# Editing a nanobody against a cyclic nucleotide-binding domain-containing protein

The target was a cyclic nucleotide-binding domain-containing protein from Rhodobacterales.

Target sequence: MKSKKDINIWDPNEIVYKAGDKSVSAYLVLDGSAEIISADGVKLNSFGPNELFGEASLVLKSDRTVSVVAGPTGLSAKVISSANLRKRLQKDVFLSALVRKLETRLITANQKIDALSQKTKKSK

Starting nanobody, numbered sequentially along the chain: DVQLQESGGGLVQAGGSLRLSCAASGSDDEFVVMGWWRQAPGKEREFVARIDYFGRILLADSVKGRFTISIDSAENTLALQMNRLKPEDTAVYYCFAVGEQRYWGQGTQVTVSS

In silico complex, binder last:
Amino acid sequence: MKSKKDINIWDPNEIVYKAGDKSVSAYLVLDGSAEIISADGVKLNSFGPNELFGEASLVLKSDRTVSVVAGPTGLSAKVISSANLRKRLQKDVFLSALVRKLETRLITANQKIDALSQKTKKSK
Amino acid sequence: DVQLQESGGGLVQAGGSLRLSCAASGSDDEFVVMGWWRQAPGKEREFVARIDYFGRILLADSVKGRFTISIDSAENTLALQMNRLKPEDTAVYYCFAVGEQRYWGQGTQVTVSS
Repeated sequence: MKSKKDINIWDPNEIVYKAGDKSVSAYLVLDGSAEIISADGVKLNSFGPNELFGEASLVLKSDRTVSVVAGPTGLSAKVISSANLRKRLQKDVFLSALVRKLETRLITANQKIDALSQKTKKSK
Repeated sequence: DVQLQESGGGLVQAGGSLRLSCAASGSDDEFVVMGWWRQAPGKEREFVARIDYFGRILLADSVKGRFTISIDSAENTLALQMNRLKPEDTAVYYCFAVGEQRYWGQGTQVTVSS
């Protein structure tokens, strides 16, 4: 892996991070792909340009739950450190409010889905 | 505004050679990656070659040994030397560059006749 400014460049099939690693950053794909691999070595998904990965473990403040490798054409991605993300949210009241509004909407939607799922179980 | 302009496309007989160029304008910012993608009619765009700021080169398997990618730093231009061209190399070739974001050229047509 090589870096210039806030951009990392990986060769094809190079490991970006492994399951169990500490979560210190998220990545925005600029070119190539990031391949998501389960702990059992099964390819689960692929992220291409303008897609974000590694964000879930930052939000949950957890270790990485999956491994990520660079795709067959390599990977270049913008690095978004957890520290820089927190700092930007603390300094931008509008952006912080927007993110919280979207979070609240998602939590409410998930609670509705859970409630509907429990109704389905009870009607059996 | 960053603009990428391809040139050097055209019609060539199978076994022949072409040299594509891509000139960058509109910014003095350094690019971290530059390269080429191509798209044949009715197909998805496919990777051809890239070179990074550190000089590391990646070529698609289908073009290894036939294509060479380079940067002329004096002219700030990206080049793709294409030798032993085959009809399956027929496509629109797009220059791309990665800096603050990903930039694309408008494309140049390469047609290889049998």

All structures and binding outcomes here were computed, and none was checked by experiment.

Design 1. If tested, V32L/V33L/Y53L should come out behind the starting nanobody. In the binder's CDR1, Val32 had rested against target Lys4, Ile7 and Ile9, and Val33 against Ile9, while Tyr53 in CDR2 lay on target Lys4. The edited binder could not be placed reliably. Leucine kept the valine sites hydrophobic but may have been too long for them, although the loss of tyrosine could equally have been responsible.

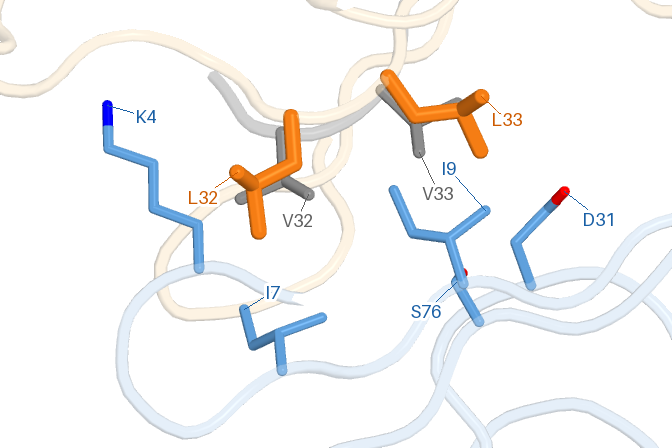
V32L and V33L are shown near target Lys4, Ile7 and Ile9, with old side chains gray, new ones orange and target residues blue. The close-ups each come from a single predicted structure, whose polar contacts are dashed; the text goes by what most predictions agree on, which may be fewer bonds.

Design 2. R50Y/L58Y was predicted to make the binder less potent than the starting nanobody, which remained the working design. Binder Arg50 had only grazed the target around Trp10 and Asp11, and binder Leu58 had sat against target Pro12 and Thr73. No dependable bound arrangement emerged, so the cost of losing a charge could not be separated from that of adding two rings.

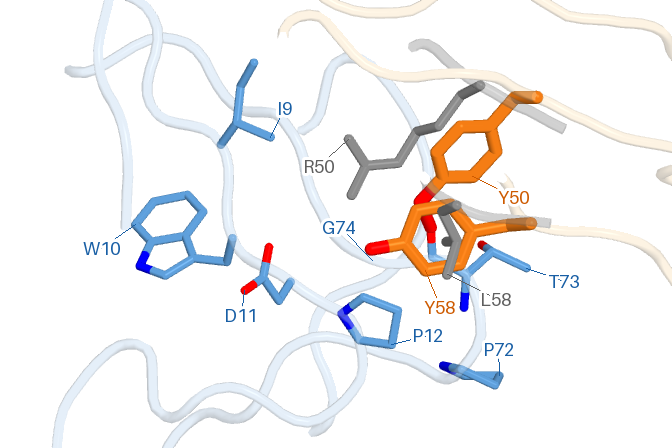
R50Y and L58Y are shown with target Trp10, Asp11, Pro12 and Thr73.

Design 3. For V32A, predicted binding was higher, and this became the working design. Alanine reached the same target residues as valine: Lys4, Ile7 and Ile9. Backbone hydrogen bonds also appeared from binder Glu30 to target Lys4 and from binder Glu100 to target Lys78. The smaller side chain probably let the loops settle closer without giving up packing.

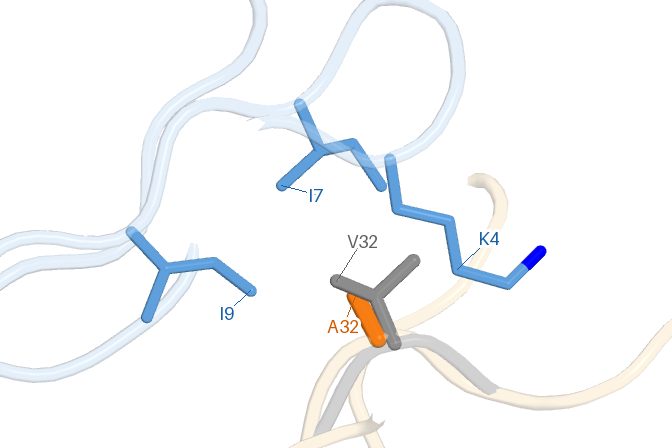
V32A is shown beside target Lys4, Ile7 and Ile9.

Design 4. D29E/L58Q/R102W rendered the binder far less potent in the prediction, with no convincing placement on the target. Binder Arg102 had formed a salt bridge with target Asp31, hydrogen-bonded to the backbone of target Leu30 and leaned on target Pro49. Tryptophan could not supply that charge. However, the other edits also altered contacts, those of binder Asp29 with target Lys5 and binder Leu58 with target Pro12 and Thr73.

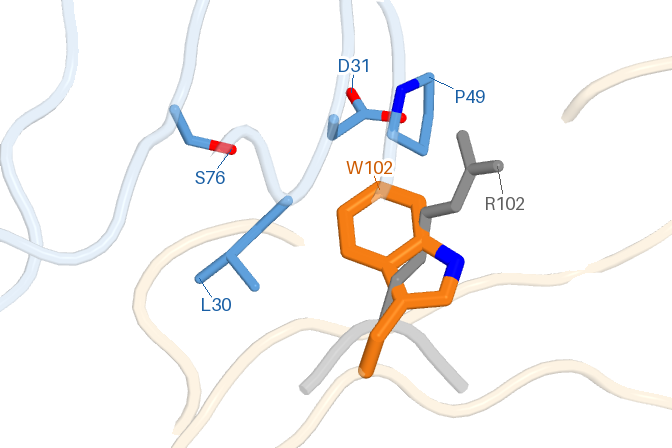
R102W is overlaid on the earlier design's pose near target Leu30, Asp31 and Pro49.

Design 5. With Y53W in place, modelled binding fell sharply. Binder Tyr53 had lain against target Lys4, whereas the tryptophan version found no reliable fit. This single edit showed that aromatic residues were not interchangeable here, perhaps because the larger indole lacked room.

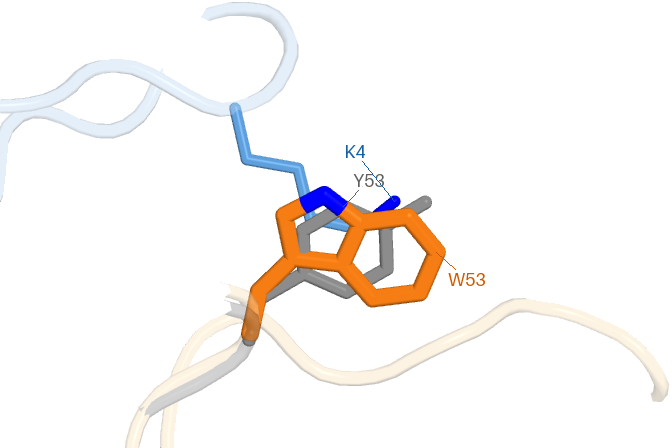
Y53W is shown next to target Lys4.

Design 6. Given Y53Q, binding was predicted to drop. Glutamine still touched target Lys4, and binder Arg50 gained a hydrogen bond to the backbone of target Trp10. However, the hydrogen bonds from binder Arg56 to target Ile9 and from binder Glu100 to target Lys78 disappeared. A flexible amide may have supported the surrounding interface less well than tyrosine's flat ring.

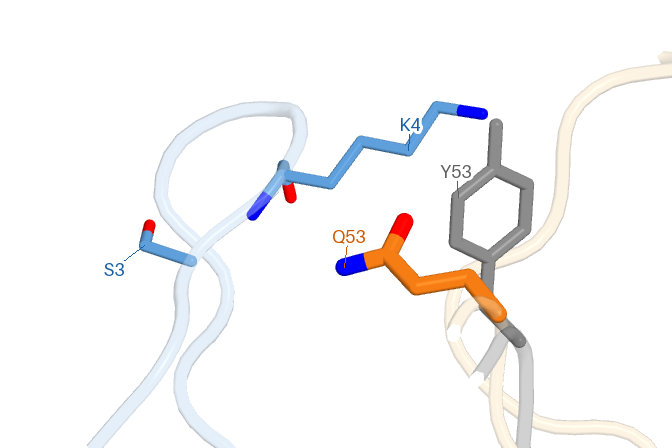
Y53Q is shown with target Ser3 and Lys4.

Design 7. F54W/L58F would be expected to finish behind the working design. Binder Trp54 kept phenylalanine's contacts with target Lys2 and Ser3 and added Lys4 and Ile9, while binder Phe58 met the same partners as leucine. Yet binder Asp52 and Arg56 lost, respectively, their packing and hydrogen bond with target Ile9. The added bulk seemed to win contacts at its neighbours' expense.

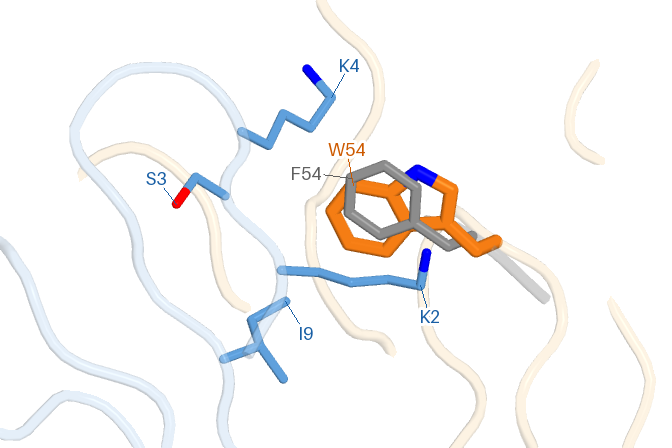
F54W is shown among target Lys2, Ser3, Lys4 and Ile9.

Design 8. F31I/A32T/D52S was computed to leave the binder much less potent, without a trustworthy pose. Binder Phe31 had only brushed target Lys4, and binder Asp52 had rested on target Ile9. Threonine put a branched, polar group where alanine had faced target Ile7 and Ile9, a plausible cost that this combination did not isolate.

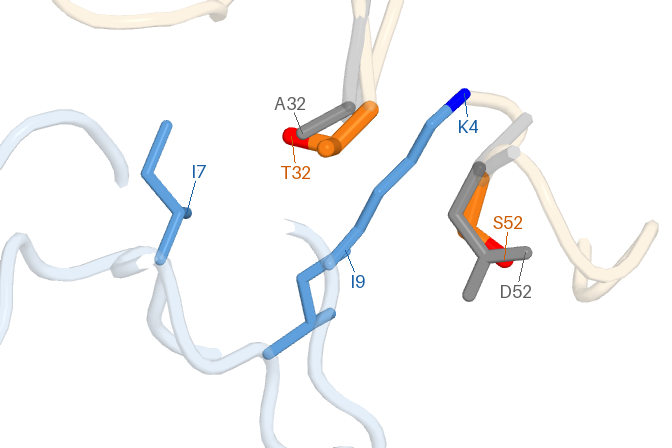
A32T and D52S are shown near target Lys4, Ile7 and Ile9.

Design 9. For R56A, predicted binding was about steady, and the edit was not kept. Binder Arg56 had lain along target Lys2, hydrogen-bonded to the Ile9 backbone and paired with Asp11; alanine gave up nearly all of this. In apparent compensation, binder Asp52 left target Ile9 for a salt bridge with Lys2, and binder Arg50 bonded to the backbone of target Trp10.

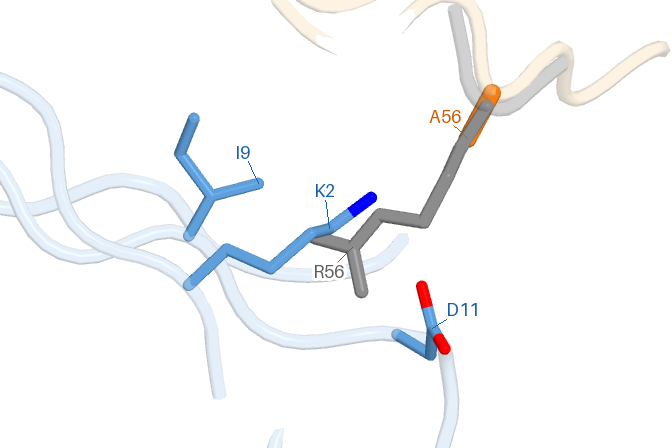
R56A is shown with target Lys2, Ile9 and Asp11.

Design 10. D29E/F54W/E100W made predicted binding far weaker, and no clear complex formed. Binder Glu100 had held target Lys78 through a salt bridge and a backbone hydrogen bond, and tryptophan removed its charge. The design also lengthened the acid facing target Lys5 and enlarged the ring beside target Lys2 and Ser3, so no one edit could be blamed.

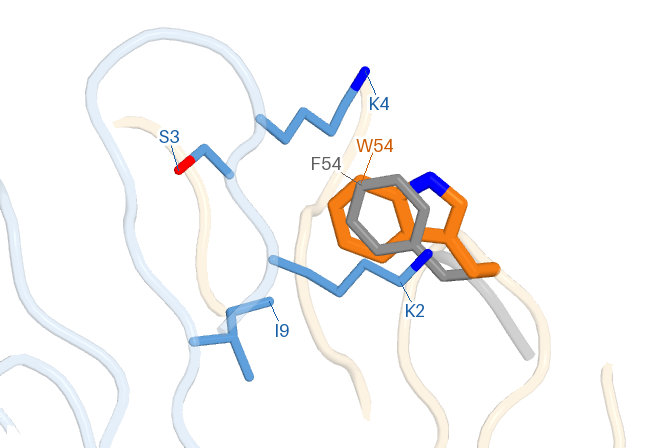
F54W is shown beside target Lys2, Ser3, Lys4 and Ile9.

Design 11. With E30T/F54L/G99L in place, modelled binding rose, and all three edits entered the working design. Binder Thr30 kept the backbone hydrogen bond to target Lys4 and added packing against it. Binder Leu54 retained target Lys2 but not Ser3, and binder Leu99 hardly reached the target. Binder Tyr53 now bonded to the backbone of target Ser3, while binder Arg50 engaged the target's Trp10 backbone and Asp11 charge. These gains apparently outweighed the contacts lost from binder Asp52 and Arg56 to target Ile9, and from binder Glu100 to target Lys78.

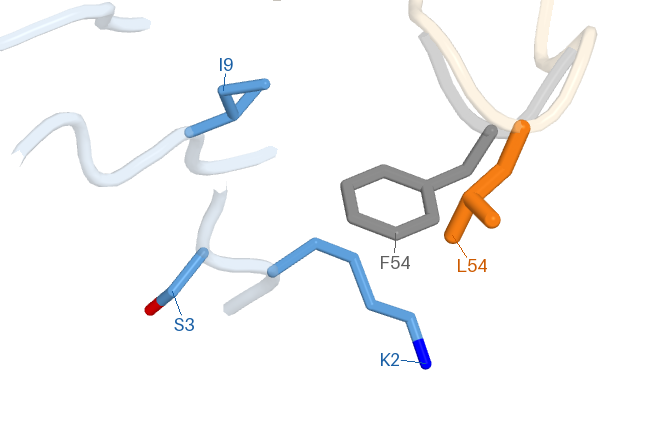
F54L is shown near target Lys2, Ser3 and Ile9.

Design 12. Given T30S/Y53L, predicted binding dropped steeply, and the binder's position became uncertain. Serine lacked the threonine methyl group that may have helped packing against target Lys4. Leucine had neither the ring nor the hydroxyl of binder Tyr53, which had contacted target Ser3, Lys4 and Ile9. Either loss could have loosened the hold on this strand.

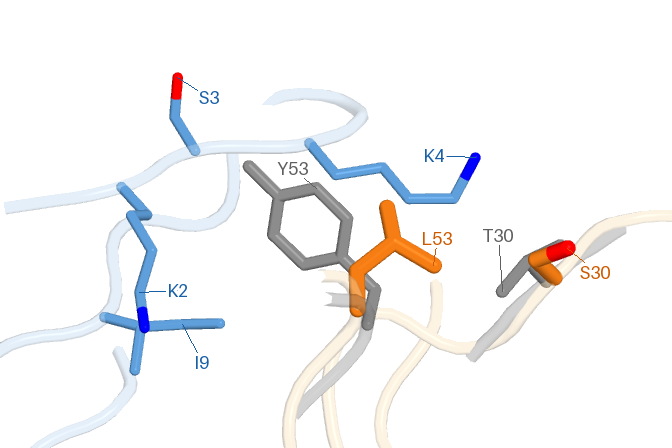
Y53L and T30S are shown with target Lys2, Ser3, Lys4 and Ile9.

Design 13. If tested, A32G/F96Y should fall far behind the working design. Glycine removed the methyl group lying against target Lys4 and Ile7 and may have made CDR1 floppier. Tyrosine added a hydroxyl where binder Phe96 had met target Asp31. Without a reliable structure, neither explanation could be preferred.

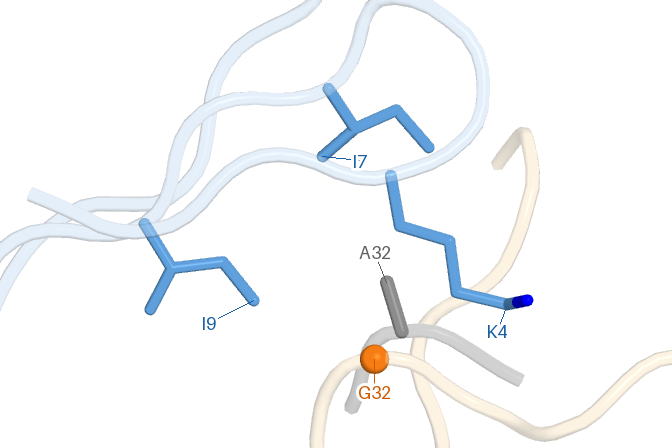
A32G is shown beside target Lys4, Ile7 and Ile9.

Design 14. R56A/I57T was predicted to render the binder more potent, and both edits were carried forward. Removing binder Arg56 again let binder Asp52 pair with target Lys2, and this time binder Arg50 already held target Asp11. Binder Thr30 lost its backbone hydrogen bond to target Lys4, and position 57 made no lasting contact before or after. Since R56A had been neutral earlier, the gain could have come from I57T or from the changed background; the contacts did not settle which.

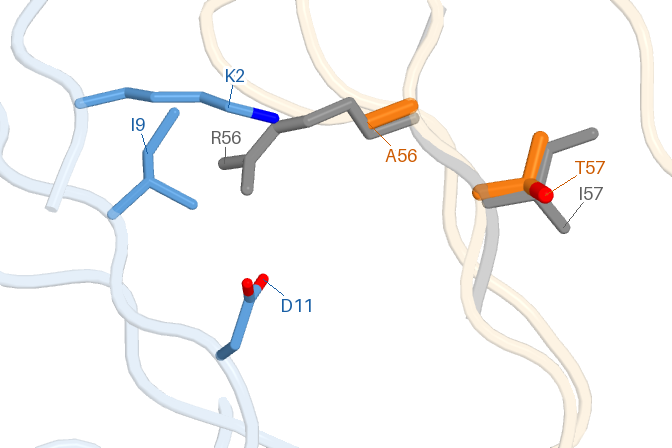
R56A and I57T are shown with target Lys2, Ile9 and Asp11.

Design 15. For E100L, computed binding was lower. Binder Glu100 had by now only skimmed target Leu30 and Lys78, and leucine only skimmed Lys78, so direct contacts explained little. A longer-range attraction between the acid and the lysine may have been lost.

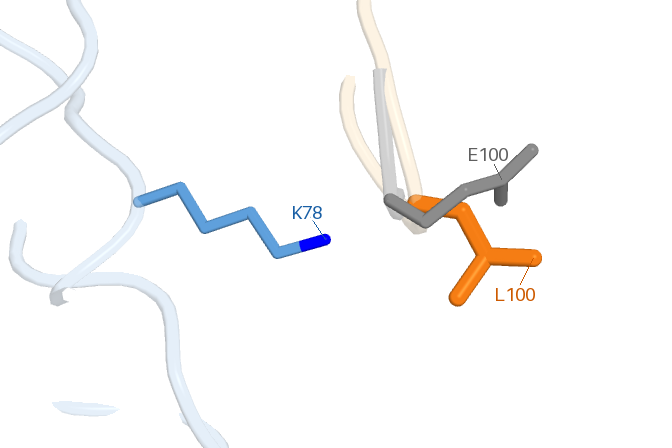
E100L is shown near target Lys78.

Design 16. D52I/V98S left the binder far less potent in the prediction, with no settled pose. Isoleucine could not replace binder Asp52's salt bridge to target Lys2, and serine offered target Leu30 less hydrophobic surface than binder Val98 had. Both mismatches may have contributed.

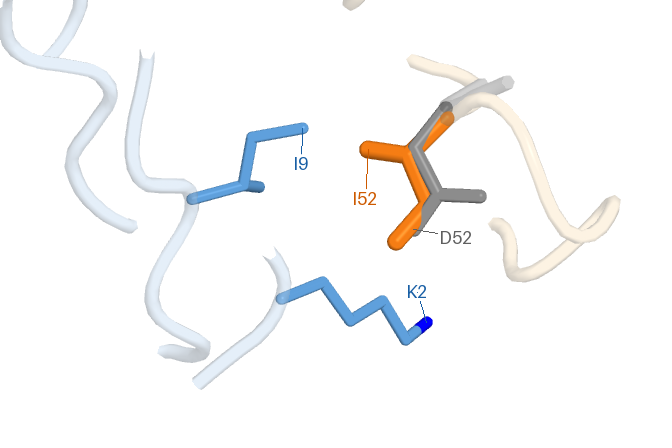
D52I is overlaid on the earlier design's pose beside target Lys2 and Ile9.

Design 17. With A32W/L54I/R102N in place, predicted binding fell heavily, and no credible complex was found. Tryptophan probably crowded target Lys4 and Ile7, isoleucine changed the shape presented to target Lys2, and asparagine removed the charge that had paired with target Asp31. Their separate effects remained unknown.

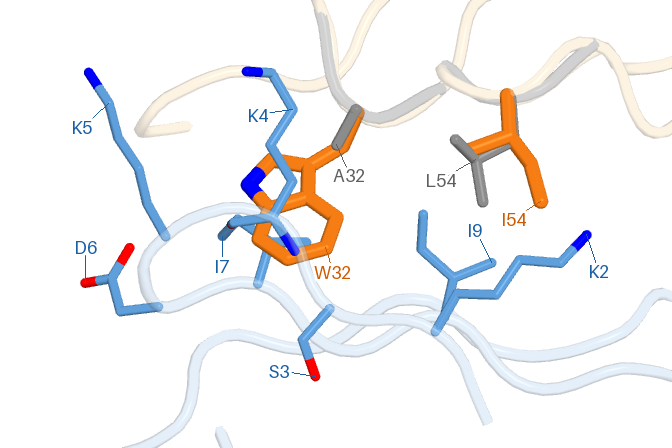
A32W and L54I are overlaid on the earlier design's pose near target Lys2, Lys4, Ile7 and Ile9.

Design 14 was the best overall, carrying E30T/V32A/F54L/R56A/I57T/G99L. It was predicted to bind far better than the starting nanobody, although confidence in its interface was only moderate.

Final sequence: DVQLQESGGGLVQAGGSLRLSCAASGSDDTFAVMGWWRQAPGKEREFVARIDYLGATLLADSVKGRFTISIDSAENTLALQMNRLKPEDTAVYYCFAVLEQRYWGQGTQVTVSS

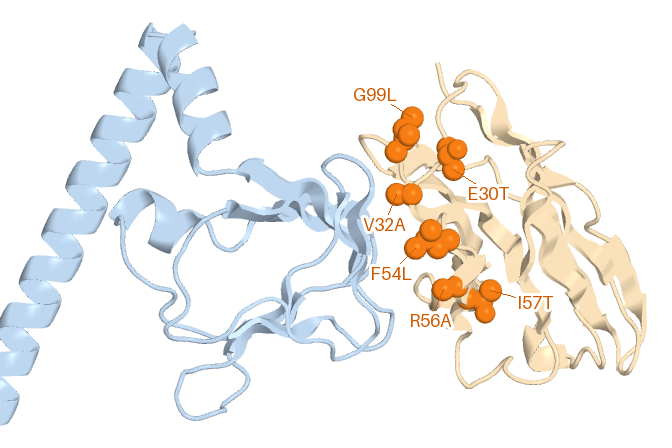
The final complex is shown with the target pale blue, the binder pale orange and the side chains that differ from the start as orange spheres.

Against the target's stretch from Lys2 to Ile9, the predictions favored compact binder side chains (Thr30, Ala32, Val33 and Leu54) together with Tyr53. Single edits supported two of these choices: alanine beat valine at 32, and tyrosine beat both tryptophan and glutamine at 53. Further packing came from binder Phe47 and Leu58 around target Thr73, and from binder Phe96 and Val98 at target Asp31 and Leu30.

The predictions also favored complementary charges: binder Asp29 and Asp52 facing target Lys5 and Lys2, binder Arg50 and Arg102 facing target Asp11 and Asp31, and probably binder Glu100 near target Lys78. Binder Arg56 was dispensable despite its contacts. The changes to avoid were replacing Tyr53, removing those matched charges and adding bulk at binder positions 32, 54 or 58, though most of the evidence on charge and bulk came from combined edits.